Designing a minibinder against a TCTP domain

This site posed a problem of mixed chemistry: nonpolar side chains lay among charged groups and exposed backbone, so a binder had to cover greasy patches without stranding polar atoms away from water. The target was the TCTP domain-containing protein from Sar, and the starting design was a 71-residue helical minibinder. Every structure here, and every gain, loss or tie, was computed rather than measured.

Target sequence: MIIYKCRFSGDEMLSDAFKPVPVKDEDGNEVPGLIQIQSQKVSKDTGGSIDIGCGNEFGGGDDEGADSGAELVNNVVDETFGFDLHEIPMGKKDIKEYLQLYCKNLRAKLKEDDKVTGPEVKAFTQAAPAFCKWILSKYDDMQFFTSSSMDPDGSMAFAYYEDVDPLFVFIKAGLIEEKC

Starting design: SVPREGLSKKEYKRALNAHLAARMREHDPEGYRRMRAFYARLRAKFFARYGPGYKGFDYSMRNLPNDPDDQ

This is the structural model for those sequences.
Amino acid sequence: MIIYKCRFSGDEMLSDAFKPVPVKDEDGNEVPGLIQIQSQKVSKDTGGSIDIGCGNEFGGGDDEGADSGAELVNNVVDETFGFDLHEIPMGKKDIKEYLQLYCKNLRAKLKEDDKVTGPEVKAFTQAAPAFCKWILSKYDDMQFFTSSSMDPDGSMAFAYYEDVDPLFVFIKAGLIEEKC
Amino acid sequence: SVPREGLSKKEYKRALNAHLAARMREHDPEGYRRMRAFYARLRAKFFARYGPGYKGFDYSMRNLPNDPDDQ
Repeated sequence: MIIYKCRFSGDEMLSDAFKPVPVKDEDGNEVPGLIQIQSQKVSKDTGGSIDIGCGNEFGGGDDEGADSGAELVNNVVDETFGFDLHEIPMGKKDIKEYLQLYCKNLRAKLKEDDKVTGPEVKAFTQAAPAFCKWILSKYDDMQFFTSSSMDPDGSMAFAYYEDVDPLFVFIKAGLIEEKC
Repeated sequence: SVPREGLSKKEYKRALNAHLAARMREHDPEGYRRMRAFYARLRAKFFARYGPGYKGFDYSMRNLPNDPDDQ
């Protein structure tokens, strides 16, 4: 299992269990430097993922019926079943300022890391204009989440909808992979 | 629970932001205080780096197109 942690705060933000994939724009072209994961709603009563069969969503027990989905939570956001992400309201100007500071700080952070090669720093630098443009182009349809510590210098998750459950997008270079 | 009808995309987004902030203040006052601290720090750091007289390189934002809907 691989945990992806914020390079700045160390907060866990996703794992390889969510099968991260590249982001595609509306034309089907890859947006460089981004990964995304699919979220889903899970029941607190069942302890996680979609249950097996009808009525088992509620722990497979005797408590089916009208209250059998007492509370659903997002499996990326939730403090227990996810990564304890915190949604914050952000104006478009706020996101522009955040991205500008974040990308500058991240480039410096990557250059300081002995495990990051020169070509990798260059790849990030070349990708940043494109992924910032994509994020800003989605601003009106996007929700913004901090990691658990709500560190203002830290990585964010950018959520948007293609279906009923949101996709969460991350700047890949802002994450460190840790094998557990 | 923010009505969508009669609002432009920008108006709707602004209303969603206001609604979220109001809910945080009422139901998660610690989260609301942390959010306020987040914004205060972001603005202070941005001003310190890019305020009047700052001439550093900003490769991430210089090449972004102006959005006519934001102007």

Each round mutated the template, meaning the best design so far. All mutations were in the binder, and residues numbered above 71 belong to the target.

1. The first round made K13M and M61E. Binder K13, in helix 1, lay against target Y139 and D140 and hydrogen-bonded to the M142 backbone; M61 grazed L99 and L136. With both mutations in, predicted affinity fell. M13 kept the packing but not the hydrogen bond, a plausible cost, and E61 found no steady partner.

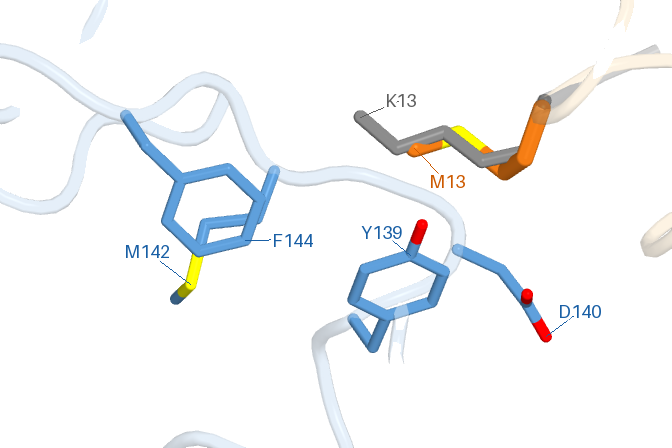
K13M near target Y139, D140 and M142, with the old side chain gray, the new one orange and target residues blue. Only one of the repeated predictions is pictured each time, with dashes for its possible hydrogen bonds; the discussion ignores those that don't recur across predictions.

2. Next came N17T and F38S. Binder N17 touched target P89 and hydrogen-bonded to Y139 and the M90 backbone; F38, in helix 2, nestled among I88, T146, D151 and P152. Against the template, the pair likely lost heavily on binding. No reliable pose emerged, perhaps because serine could not fill the ring's space, or threonine could not reach asparagine's partners.

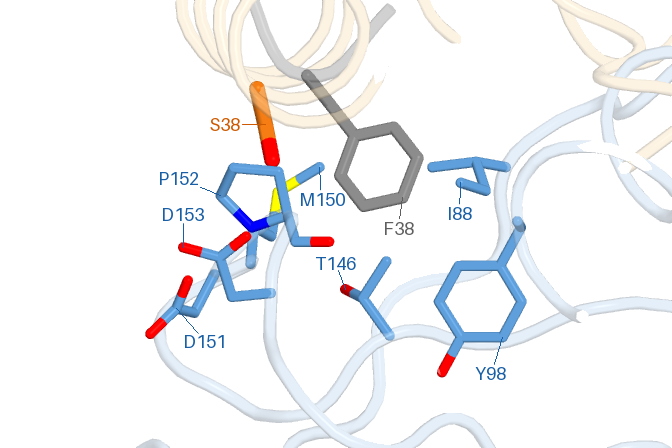
F38S overlaid on the template's pose, near target I88, T146 and P152.

3. F38L and R41A changed that same ring and a nearby arginine, which touched target P152 and paired with D153. Binding was expected to be far weaker than the template's. The variant could not be placed with confidence; a smaller nonpolar surface, a missing salt bridge or both may have been responsible.

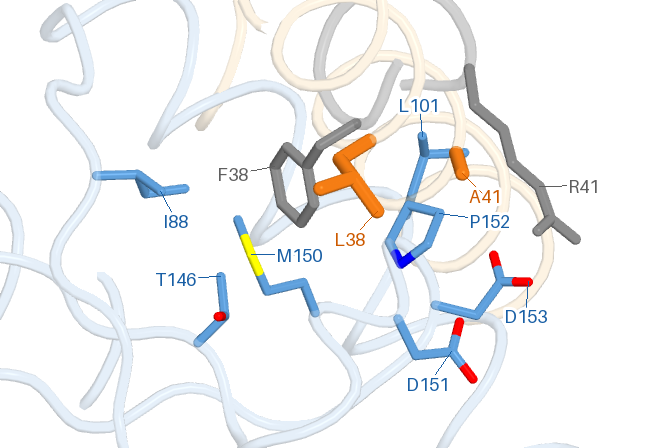
F38L and R41A overlaid on the template's pose, near target I88, P152 and D153.

4. This round combined L20M and P65L. Binder L20 rested on target E87, I88 and P89, while P65, in helix 3, had no steady contact. Versus the template, the variant was predicted to be the stronger binder, and it became the new template. M20 kept the same partners, L65 reached T125, and binder Y54 and S60 engaged Q100. Replacing proline may have helped helix 3 settle, though neither mutation was tested alone.

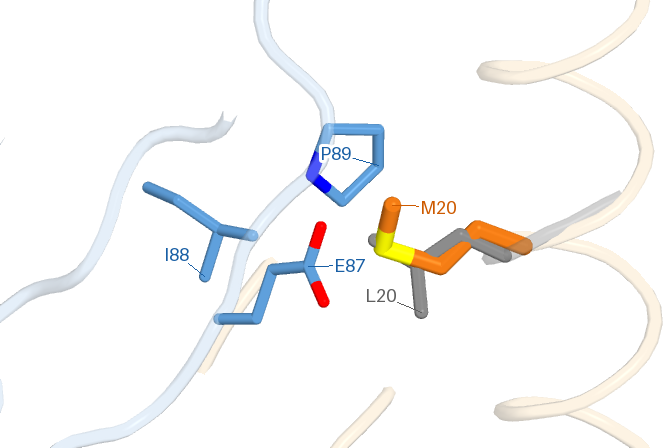
L20M beside target E87, I88 and P89.

5. N17S and R34K altered the asparagine bridging target M90 and Y139 and an arginine that touched M150 and hydrogen-bonded to the S149 backbone. With both present, the binder's modelled hold loosened sharply. S17 only brushed P89, and K34 kept just M150. Both replacements were probably too short, or wrongly shaped, for the original hydrogen bonds.

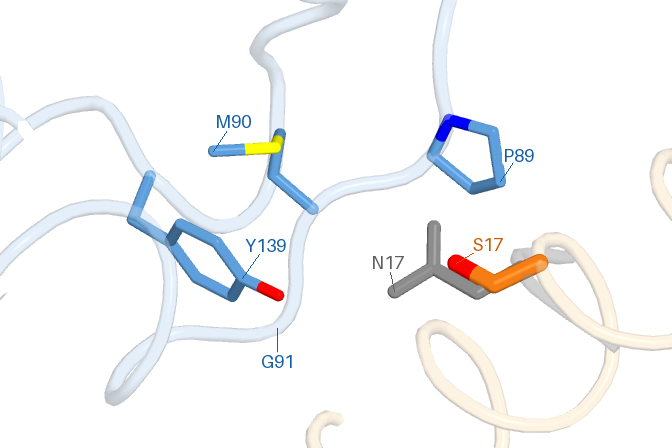
N17S near target P89, M90 and Y139.

6. R34Q changed the arginine at target S149 and M150 again, while D70E lengthened a tail residue paired with R107. Putting them in lowered predicted affinity. Q34 scarcely reached M150, E70 lost the salt bridge, and the pose shifted. Either lost link could have mattered; keeping the negative charge did not preserve the pairing.

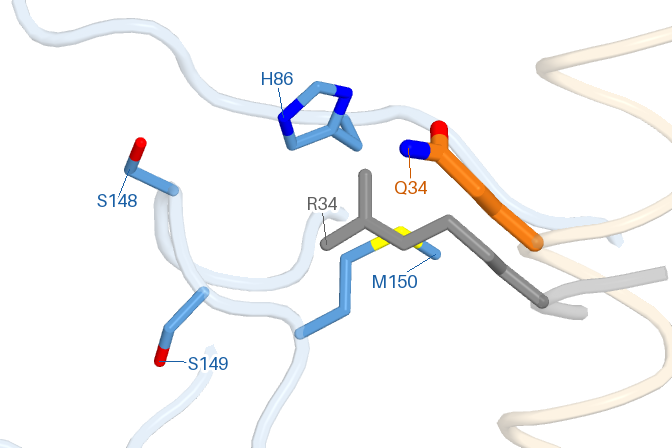
R34Q near target S148, S149 and M150.

7. N17F and L42A replaced the hydrogen-bond partner of target M90 and Y139 and a helix 2 leucine resting on Y98. Against the template, they were predicted to lose by a wide margin. There was no dependable pose to inspect, but phenylalanine cannot make asparagine's hydrogen bonds, and alanine would probably cover less of Y98.

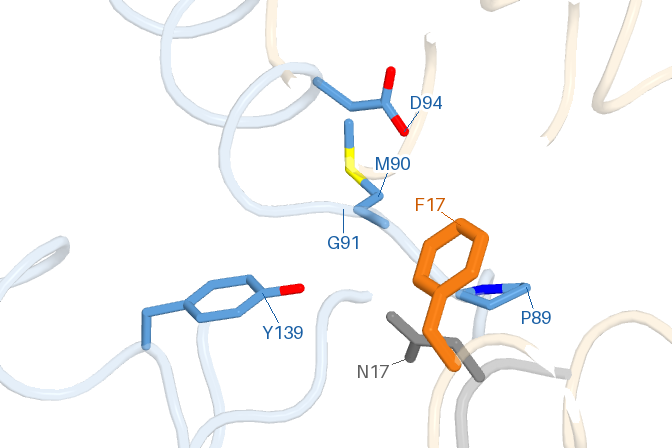
N17F overlaid on the template's pose, near target P89, M90 and Y139.

8. F46D came with D67E. Binder F46 lay across target E97, Q100 and L101, and D67 formed a salt bridge with K104. For this variant, expected binding was much weaker than the template's. Neither new residue held a contact, and binder Y50 and Y54 lost interactions with Q100. Aspartate offered little nonpolar surface and may have been repelled by E97.

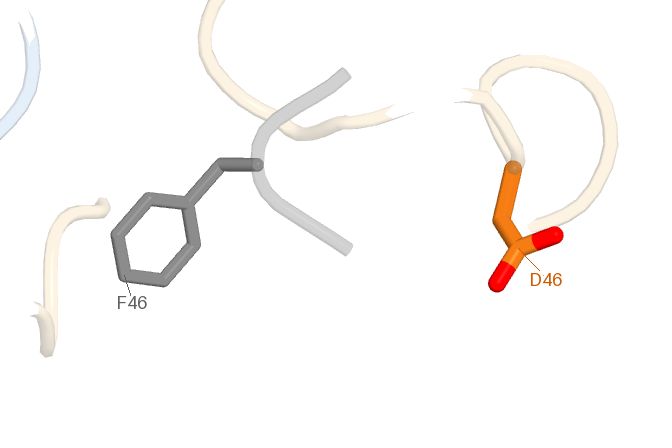
F46D, with the template overlaid on the variant's pose.

9. L42H and Y54S changed the leucine on target Y98 and a loop tyrosine that leaned on and hydrogen-bonded to Q100. The variant was predicted to be a far weaker binder than the template. H42 kept Y98 and added a hydrogen bond to the P152 backbone, but S54 let go, and binder F57 and S60 lost contacts too. Those losses, or the cost of burying a polar histidine, may have outweighed the gain.

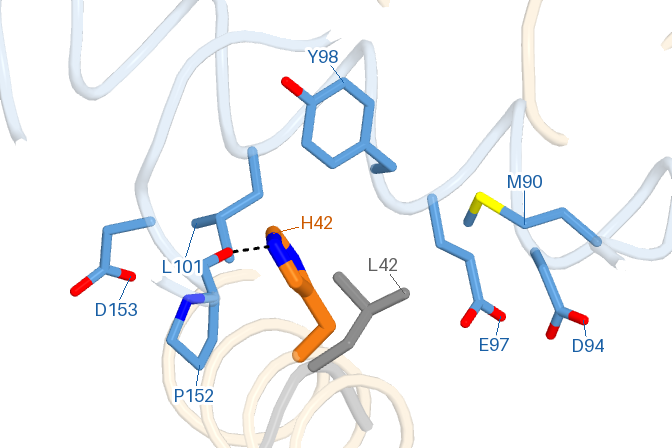
L42H near target Y98 and P152.

10. Y50F was paired with L65E. Binder Y50 touched target Q100 and L101, and L65 touched T125. With these mutations, the computed hold loosened. F50 kept its partners and added K104, and E65 still met T125, although binder F46 slipped off Q100 and L101. The contacts at the mutated positions did not explain the decline.

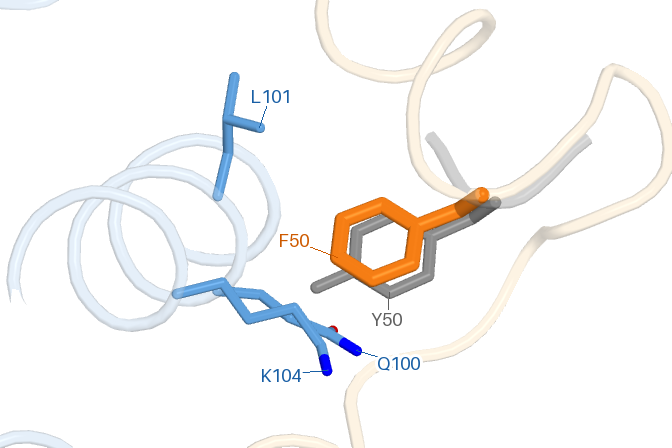
Y50F beside target Q100, L101 and K104.

11. S60T and N63D both fell in helix 3, where S60 hydrogen-bonded to target Q100 and N63 had no steady partner. When they went in, predicted affinity rose, and the variant became the template. T60 kept the hydrogen bond, D63 paired with K104, and binder L64 and D67 gained links to R107 and K111, respectively. An added acid plausibly suited this basic patch, though threonine may have contributed too.

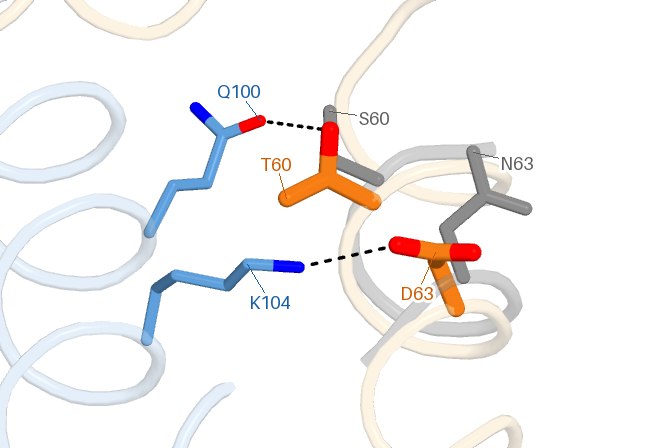
S60T and N63D beside target Q100 and K104.

12. A21E and R23E added acids to helix 1, where A21 grazed target P89 and R23 made no lasting contact. Against the template, the pair likely tied on binding, and it was not kept. E21 still only grazed P89 and E23 stayed free, suggesting that both positions were peripheral.

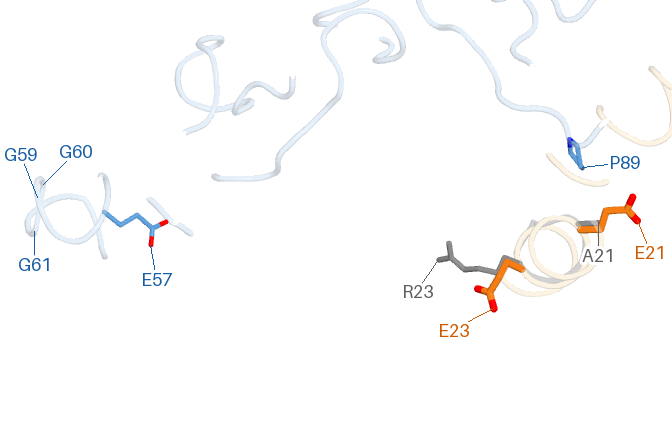
A21E and R23E with target E57, G59, G60, G61 and P89.

13. A21E, at the edge of target P89, returned with R49K. Binder R49 touched L101 and K104 and hydrogen-bonded to N105. Binding was expected to be on par with the template's, so the template stayed. E21 had no steady contact and K49 kept only L101, implying that arginine's extra contacts were worth little.

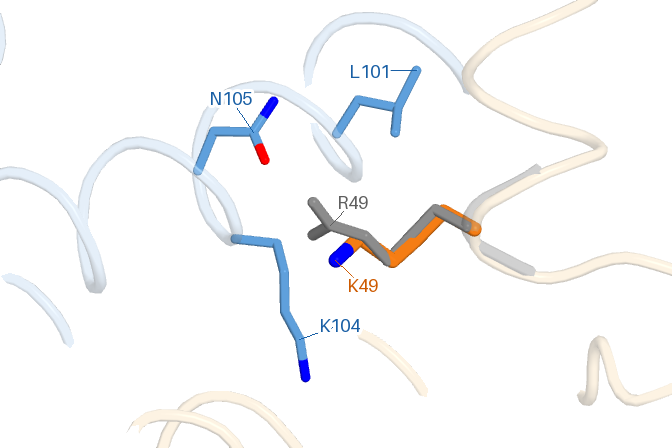
R49K near target L101, K104 and N105.

14. N17S and F46I changed the asparagine at target M90 and Y139 and the ring on E97 and Q100. Versus the template, this was predicted to be much the weaker binder. No trustworthy pose was found. Serine may again have fallen short, and branched isoleucine may have substituted poorly for a flat ring.

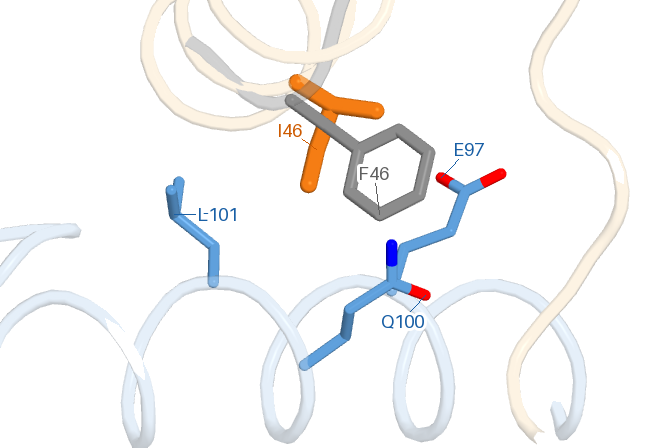
F46I near target E97, Q100 and L101.

15. L65S came with N66Y. Binder L65 covered target T125 and Q126, while N66 skimmed R107. With both in place, the modelled hold slackened. S65 hardly met T125 and binder T60 left Q100, although Y66 made a backbone hydrogen bond with K104. Losing leucine's nonpolar bulk may have unsettled helix 3.

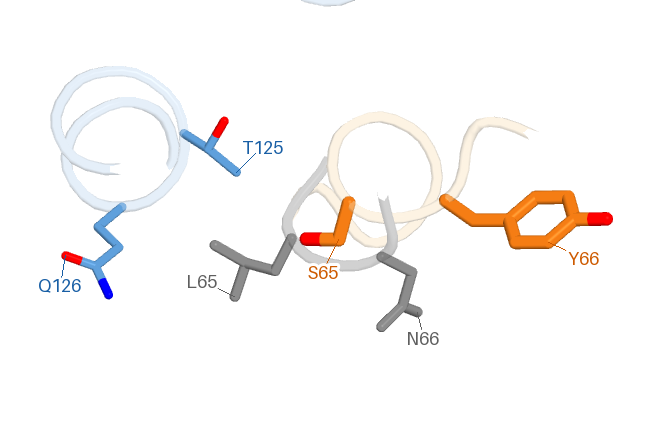
L65S and N66Y near target T125 and Q126.

16. F57Q and L65W altered a helix 3 ring lying against target K96, Q100 and L136, and the leucine on T125 and Q126. On their introduction, predicted affinity fell steeply. Q57 lost its contacts, W65 sat on A128 and P129 instead, and binder T60 and D63 parted from Q100 and K104. The missing ring or the oversized tryptophan could have displaced the helix.

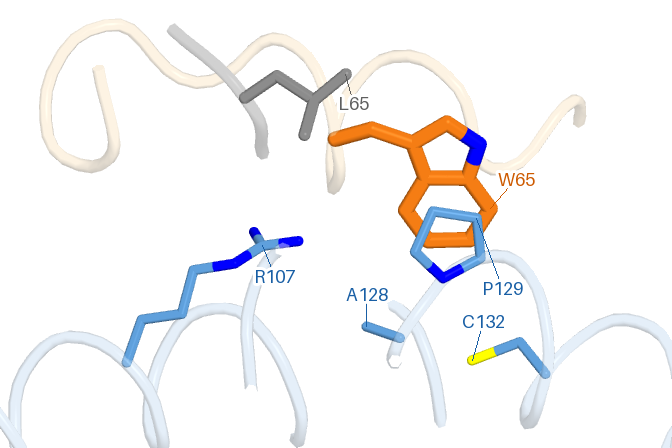
L65W near target A128, P129 and C132, with the template overlaid on the variant's pose.

The best design was the template from round 11, carrying L20M, S60T, N63D and P65L. It was predicted to bind far better than the start, with a confidently modelled interface.

Final design: SVPREGLSKKEYKRALNAHMAARMREHDPEGYRRMRAFYARLRAKFFARYGPGYKGFDYTMRDLLNDPDDQ

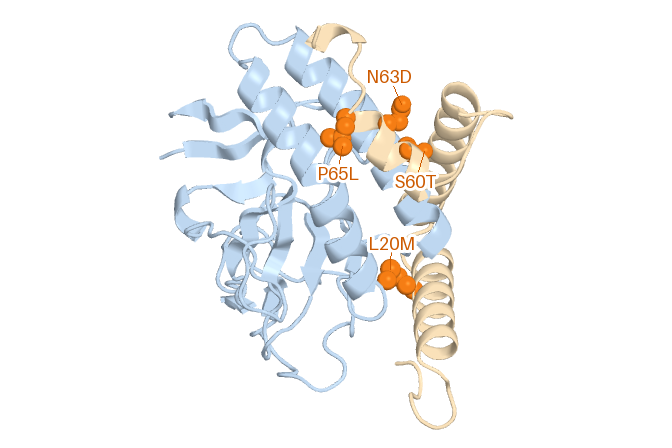
The final complex, with the target pale blue, the binder pale orange and the side chains that differ from the start as orange spheres.

The predictions favored a binder that engaged this target with all three helices. In helices 1 and 2, they favored hydrogen-bond donors able to reach the target's backbone (K13, N17 and R34), together with nonpolar packing: F38 between target I88 and P152, L42 on Y98, and F46 across E97 and Q100. Further along, they favored Y54, F57 and T60 around target Q100, a medium-sized nonpolar L65 on T125, and acids at 63 and in the tail facing K104, R107 and K111.

Binder positions 21, 23 and 49 tolerated the changes tried. The predictions disfavored variants that replaced N17, removed the rings at 38, 46, 54 or 57, or swapped the leucines at 42 and 65 for smaller, polar or bulkier residues. Because mutations always came in pairs, each of these single-position preferences remained an inference.